# Shaping a minibinder for a Ralstonia phage tail protein

The target is a phage tail protein from Ralstonia, or possibly one domain of it. The site spans its N-terminal loop, a largely nonpolar helical stretch, and neighboring strands and loops that carry several aspartates.

Target sequence: MTTFYRDADIPAMLADFGVPVAFDGITDQKGIVDYVDSVTLKENGIAGVVNKAITVQLQTSAFPSLVANNAIQKRIVVDGVTYTVRDRLQQTDGAMTHLLCTN

Starting binder, 79 residues: MSELEKSIEALLEYLKKSNFSAKQMAYHYVKRAAREKSRKSYKDIYKFLKFVLKRGDPEDYELVKLVKKTIKLLKKKLN

Here is the predicted structure of the unmutated complex.
Amino acid sequence: MTTFYRDADIPAMLADFGVPVAFDGITDQKGIVDYVDSVTLKENGIAGVVNKAITVQLQTSAFPSLVANNAIQKRIVVDGVTYTVRDRLQQTDGAMTHLLCTN
Amino acid sequence: MSELEKSIEALLEYLKKSNFSAKQMAYHYVKRAAREKSRKSYKDIYKFLKFVLKRGDPEDYELVKLVKKTIKLLKKKLN
């Protein structure tokens, strides 16, 4: 079964539709950002008051901490706003890493 | 709920079910943009869906059908 996008199209999708991301000392990457609902926050064990919560999808191969599965508790700047990485959400094909971030 | 909003929701339900990264990227991009319900956000979705038709898998018939329907409704809304 073929995928929706070919793997070669992921960089083009990020370039055209992503927002700027600085993470892991790398500043030339983009990611796909979305809002987080309260159900997702509860399912990930985030209790208490947070100012803002987002998800961001990043190309895994672009970031050593994503390749090494060592992103939790690190800081990330998404579209100019600093967050802390709280969790890595499930994705099966590994090309992109889906992060839950709060500040 | 408008015909456009129903079409976007059908597209989102289809994308959400996939565990492939590209479809999850599309799901979250469209979902975020659609919440704003502004002319700018609909233009953003339109541009994104044109990219999908140009670069996506033409053999994913359900996706192509959903994207083409949504594009048609977006063109009508944006005129």

Every structure and outcome here is a computer prediction, with nothing measured in a laboratory. Each round edits the best binder so far, the incumbent, and edits carry forward only when the variant outranks it. Residues belong to the binder unless marked as the target's.

## Helix 3 and the target's helical face

In helix 3, F48 rests on target M13 and F17, while G56, in the following loop, grazes target F4. What does F48N+G56I do?

It ranks far worse, and the model finds no convincing placement for the binder. Trading an aromatic ring for a small polar amide may cost nonpolar contact in this setting, but either edit could be responsible.

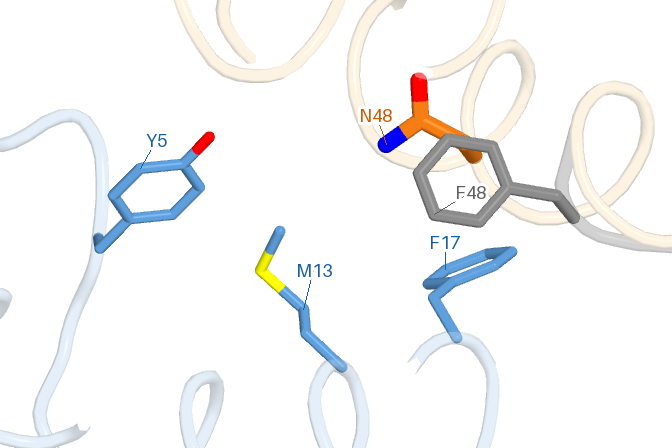
F48N beside target Y5, M13 and F17, with the old side chain gray, the new one orange and target residues blue. Only one of the repeated predictions is pictured each time, with dashes for its possible hydrogen bonds; the text follows the consensus of the predictions, so the two can differ.

Suppose the same edit to F48 is paired with one at L15, a helix 1 residue with no lasting target contact. How does L15A+F48N fare?

Computed binding again drops steeply, with no reliable pose. Suspicion falls on the shared F48N, at least in this sequence, although shortening L15 could also loosen the binder's own fold.

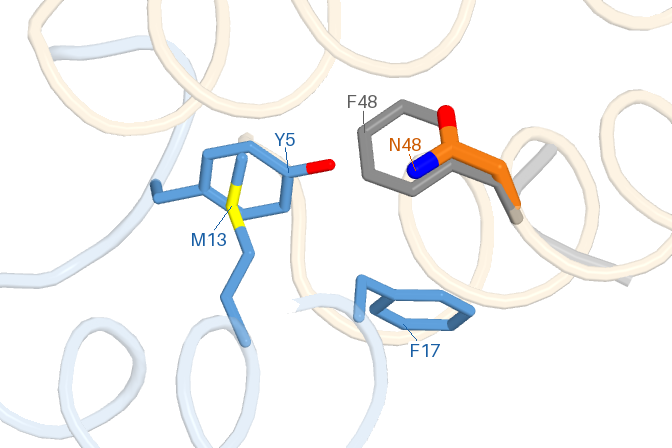
F48N near target Y5, M13 and F17, with the variant laid onto the incumbent's pose.

## Helix 2 and the loop before it

M25 of helix 2 nestles among target I10, M13, L14, I32 and M96, and R55 of helix 3 forms a salt bridge with target D9. What follows from M25L+R55T?

The variant is much less likely to bind, by the model, and its position is uncertain. Branched leucine may fit poorly where flexible methionine lies, and threonine cannot form a salt bridge. This round cannot separate the two.

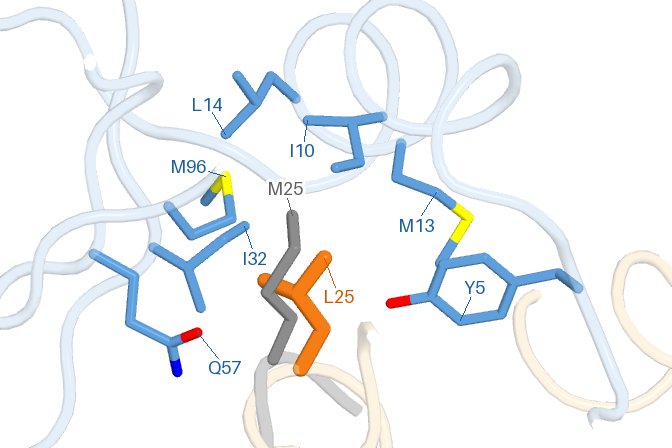
M25L among target I10, M13, L14, I32 and M96.

Loop residue N19 makes a backbone hydrogen bond to target T92. Nearby, S21 hydrogen-bonds to target Q91, D93 and the backbone of M96. Where does N19Q+S21W land?

Far below the incumbent, without a trustworthy pose. Tryptophan probably cannot fit the close polar network around serine's small hydroxyl, though the longer side chain at 19 may contribute.

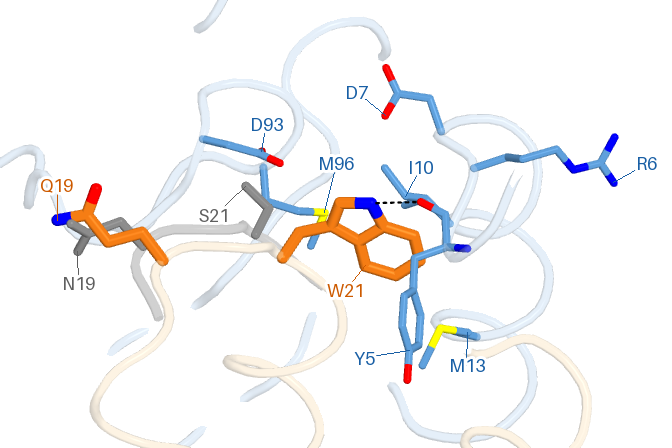
S21W and N19Q, with target residues including Y5, D93 and M96.

Return to M25 in its nonpolar pocket, and add L63, which leans on target F4 from helix 4. What about M25W+L63V?

This pair is expected to reduce affinity sharply, and no dependable complex emerges. A rigid indole plausibly overfills the pocket, while valine offers less reach toward target F4.

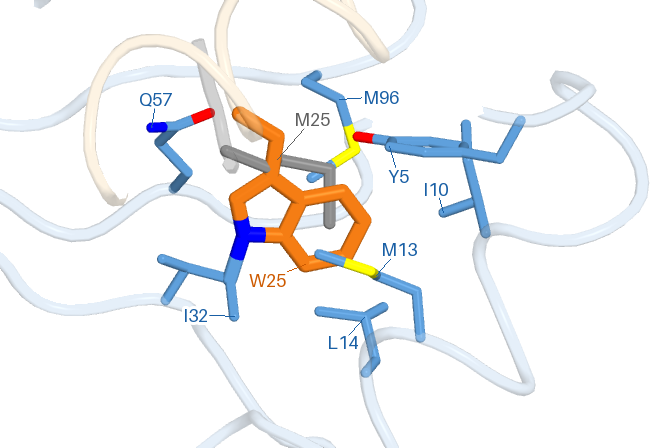
M25W surrounded by target I10, M13, L14, I32 and M96.

N19 lies against target T92, K23 touches target F4, and K31 pairs with target D34. How does the model respond to N19D+K23E+K31R?

The variant ranks better and becomes the incumbent. D19 keeps the backbone hydrogen bond and E23 still meets target F4. R31 now forms salt bridges with target D34 and D37, and lies against target Y35 while hydrogen-bonding to its backbone. Arginine's broad, positive head seems suited to this acidic edge, but the three edits share the credit.

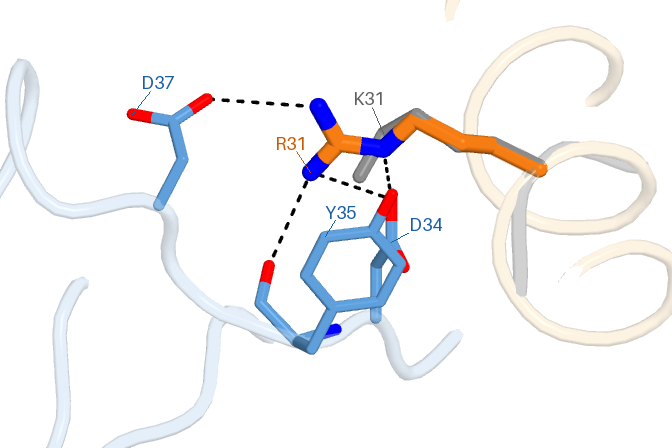
K31R with target D34, Y35 and D37.

K47 of helix 3 only brushes target F17, whereas M25 is enclosed by nonpolar target side chains. What would you expect of M25Y+K47W?

Computed binding falls a long way, and the model cannot settle on a pose. Leucine, tryptophan and tyrosine at 25 have now each accompanied a large loss. That suggests a pocket suited to methionine's slender shape, though each comes with a second edit.

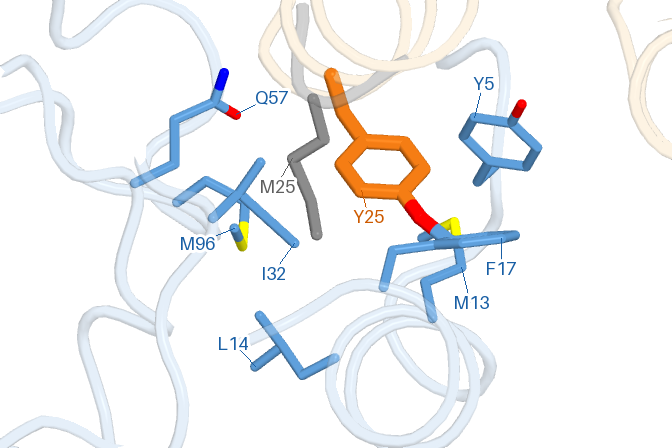
M25Y near target M13, L14, F17, I32 and M96.

E23 sits on target F4, and R31 engages target D34, Y35 and D37. Which way does E23Q+R31H move the ranking?

Down, and by a wide margin. Neither new residue holds a steady target contact, and A22 parts from target F4. Histidine is shorter than arginine and mostly neutral, so it is probably a poor partner for the aspartates.

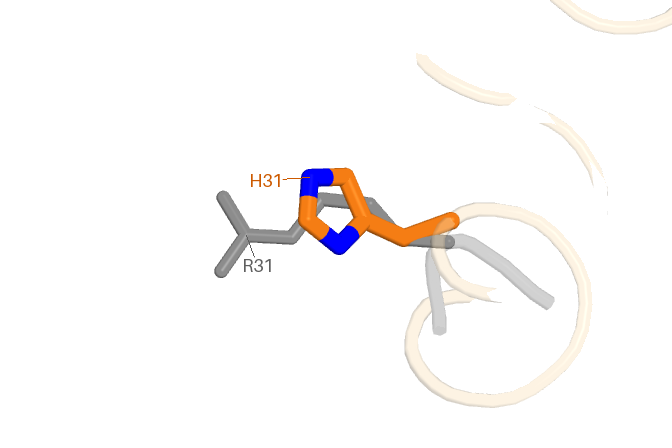
R31H, with the old binder laid onto the new pose and no target residue close enough to draw.

Take those two positions again, along with A26, which lightly touches target F4 and M13. What comes of E23R+A26G+R31N?

By the model, binding becomes far less likely, and there is no credible pose to inspect. The charge reversal at 23, a helix-weakening glycine at 26 and the lost charge at 31 are all possible causes.

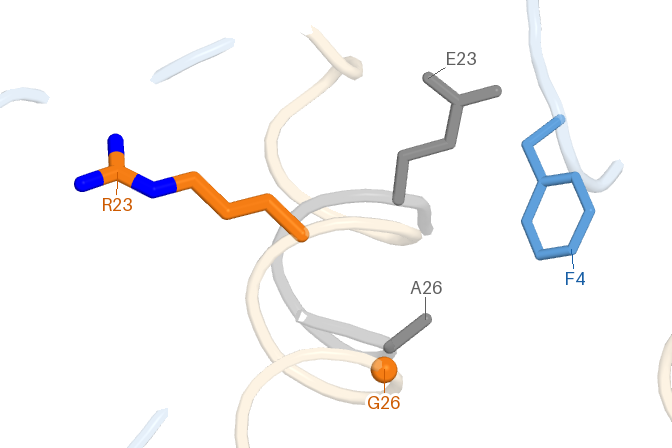
E23R and A26G near target F4, with the variant laid onto the incumbent's pose.

In the loop, D19 bonds through its backbone to target T92 and F20 rests on target T3. F51 of helix 3 covers target A12, M13 and F17. How does D19L+F20T+F51G compare?

It ranks much worse. L19 retains the backbone bond, but T20 and G51 only skim the target, and hydrogen bonds from Q24 to target Q57 and from R32 to target V33 disappear. Removing both rings likely sacrifices considerable buried surface.

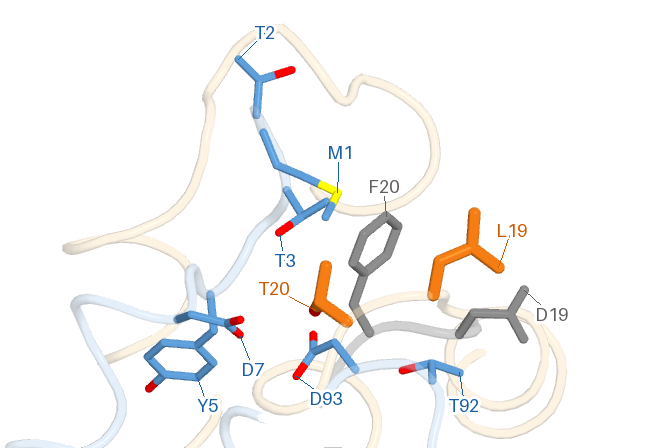
F20T and D19L, with target residues including T3, Y5, T92 and D93.

## Around the target's aromatic side chains

V52 and L63 both press on target F4. What happens when V52L+L63V lengthens one and shortens the other?

Computed binding goes down. Both still touch target F4, as V67 now does, and L52 also reaches target Y5. A22 exchanges target F4 for a backbone bond to target D7, while R32 loses its bond to target V33. These mixed changes do not clearly explain the decline.

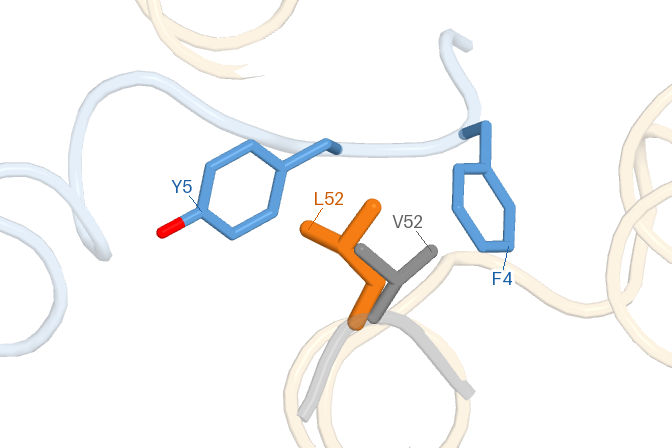
V52L beside target F4 and Y5.

F48 still lies over target M13 and F17, with G56 at the fringe of target F4. What is the effect of F48W+G56P?

The edits are expected to reduce affinity. W48 keeps target F17 and hydrogen-bonds to target Y5 but leaves target M13, and P56 makes no stable contact. Among other losses, S21 no longer bonds to the backbone of target M96. A bulkier ring or a stiffer loop may disturb the seating of helix 2.

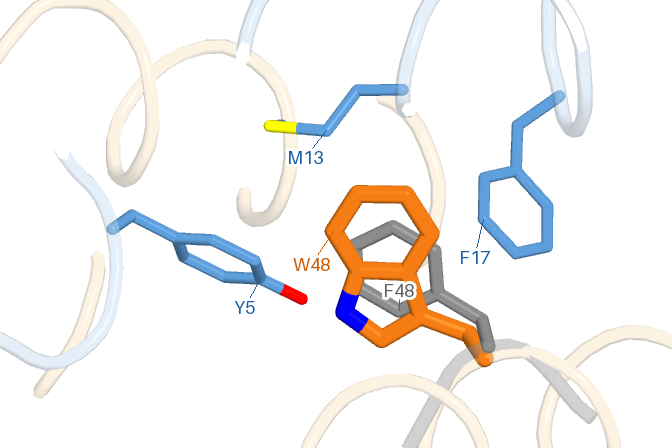
F48W with target Y5, M13 and F17.

Little A22, early in helix 2, touches target F4 and Y5, and G56 hardly reaches target F4. How do things stand after A22M+G56I?

This variant is more likely to bind, by the model, and takes over as incumbent. M22 extends to target D9, I10 and M13, while I56 remains marginal. D19 and Q24 gain contact with target Q91, though H28 leaves target H98 and R32 loses its bond to target V33. Methionine may fill space that alanine leaves open, but its effect is not isolated.

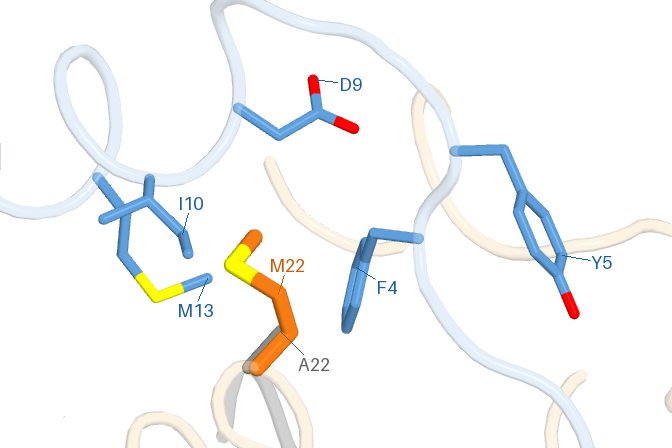
A22M amid target F4, Y5, D9, I10 and M13.

Y29 of helix 2 meets target F17, and F48 spans target M13 and F17. What does Y29F+F48N do to this incumbent?

Computed binding goes up, and both edits are kept. F29 and N48 each contact target F17, as K47 now does, and M22 and R55 gain target Y5. F48N features in two large losses earlier, so its effect appears to depend on its company. Perhaps M22 now covers target M13 in place of F48, or removing the hydroxyl at 29 suits the nonpolar patch.

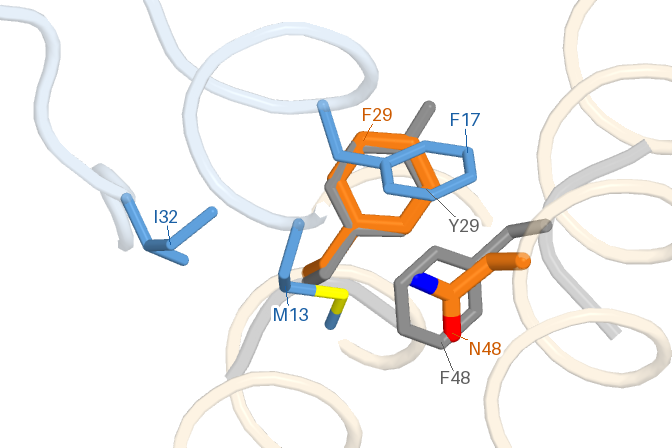
F48N and Y29F near target M13, F17 and I32.

D19 contacts target Q91 and T92, F20 rests on target M1, T3 and F4, and I56 grazes target F4. What if all become serine, in D19S+F20S+I56S?

The ranking is essentially unchanged, so the incumbent stays. S19 makes only glancing contact, but S20, S56 and E23 gather on target Y5, and M22 picks up target I10. These new contacts may offset the missing ring.

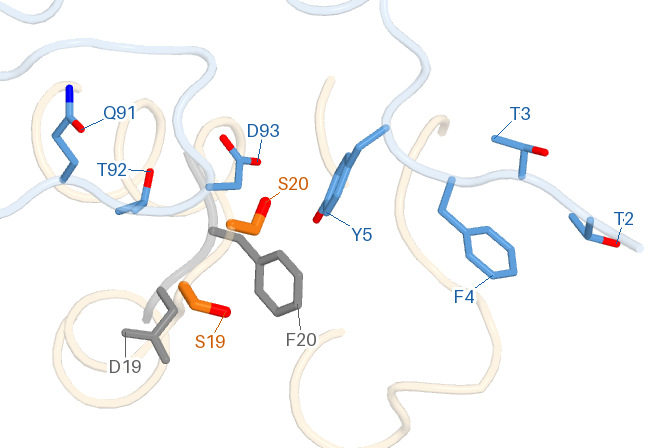
F20S and D19S, with target residues including T3, F4, Y5 and T92.

R31 holds target D34 by a salt bridge and target Y35 by packing and a hydrogen bond, while K47 lies along target F17. Where does R31N+K47I rank?

Far worse than the incumbent. N31 scarcely reaches target D34, and I47 scarcely reaches target F17. The binder shifts, taking F20 off target M1 and T3 and M22 off target D9. Losing arginine's reach and charge is a likely cause, with K47I a possible contributor.

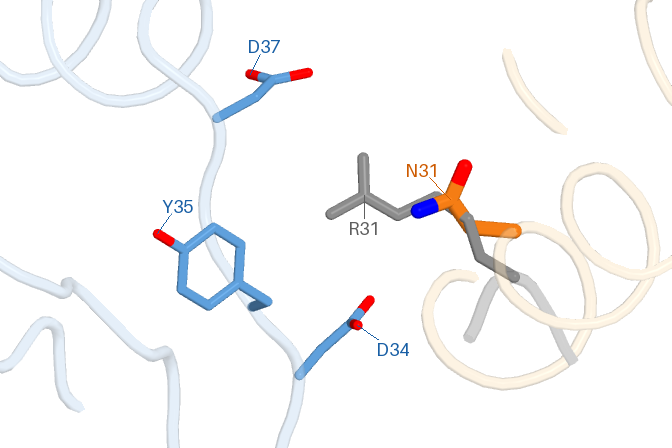
R31N with target D34, Y35 and D37.

## The interface as a whole

The best design comes from the Y29F+F48N round. It carries N19D+A22M+K23E+Y29F+K31R+F48N+G56I and ranks far better than the start, with a confidently predicted interface.

Final binder: MSELEKSIEALLEYLKKSDFSMEQMAYHFVRRAAREKSRKSYKDIYKNLKFVLKRIDPEDYELVKLVKKTIKLLKKKLN

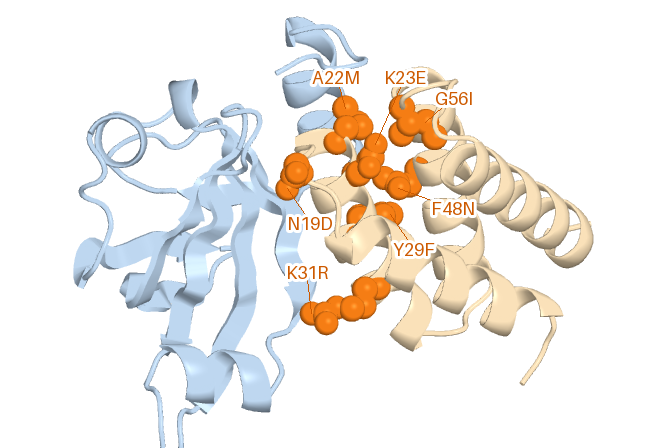
The final complex, with the target pale blue, the binder pale orange and side chains that differ from the start as orange spheres.

So what does this target want? Since edits always come in groups, the preferences are inferred. The predictions favor a nonpolar center, with flexible methionines at 22 and 25 around target M13 and phenylalanines at 29 and 51 against target F17. Polar anchors flank it: a small serine at 21 bonding to target D93, H28 and a long, positive arginine at 31 facing target D34, and R55 pairing with target D9.

Positions 19, 20 and 56 appear more tolerant, and the choice at 48 seems to depend on its surroundings. The predictions argue against branched or aromatic replacements at 25, bulk at 21, shorter neutral side chains at 31, and glycine at helical positions 26 and 51.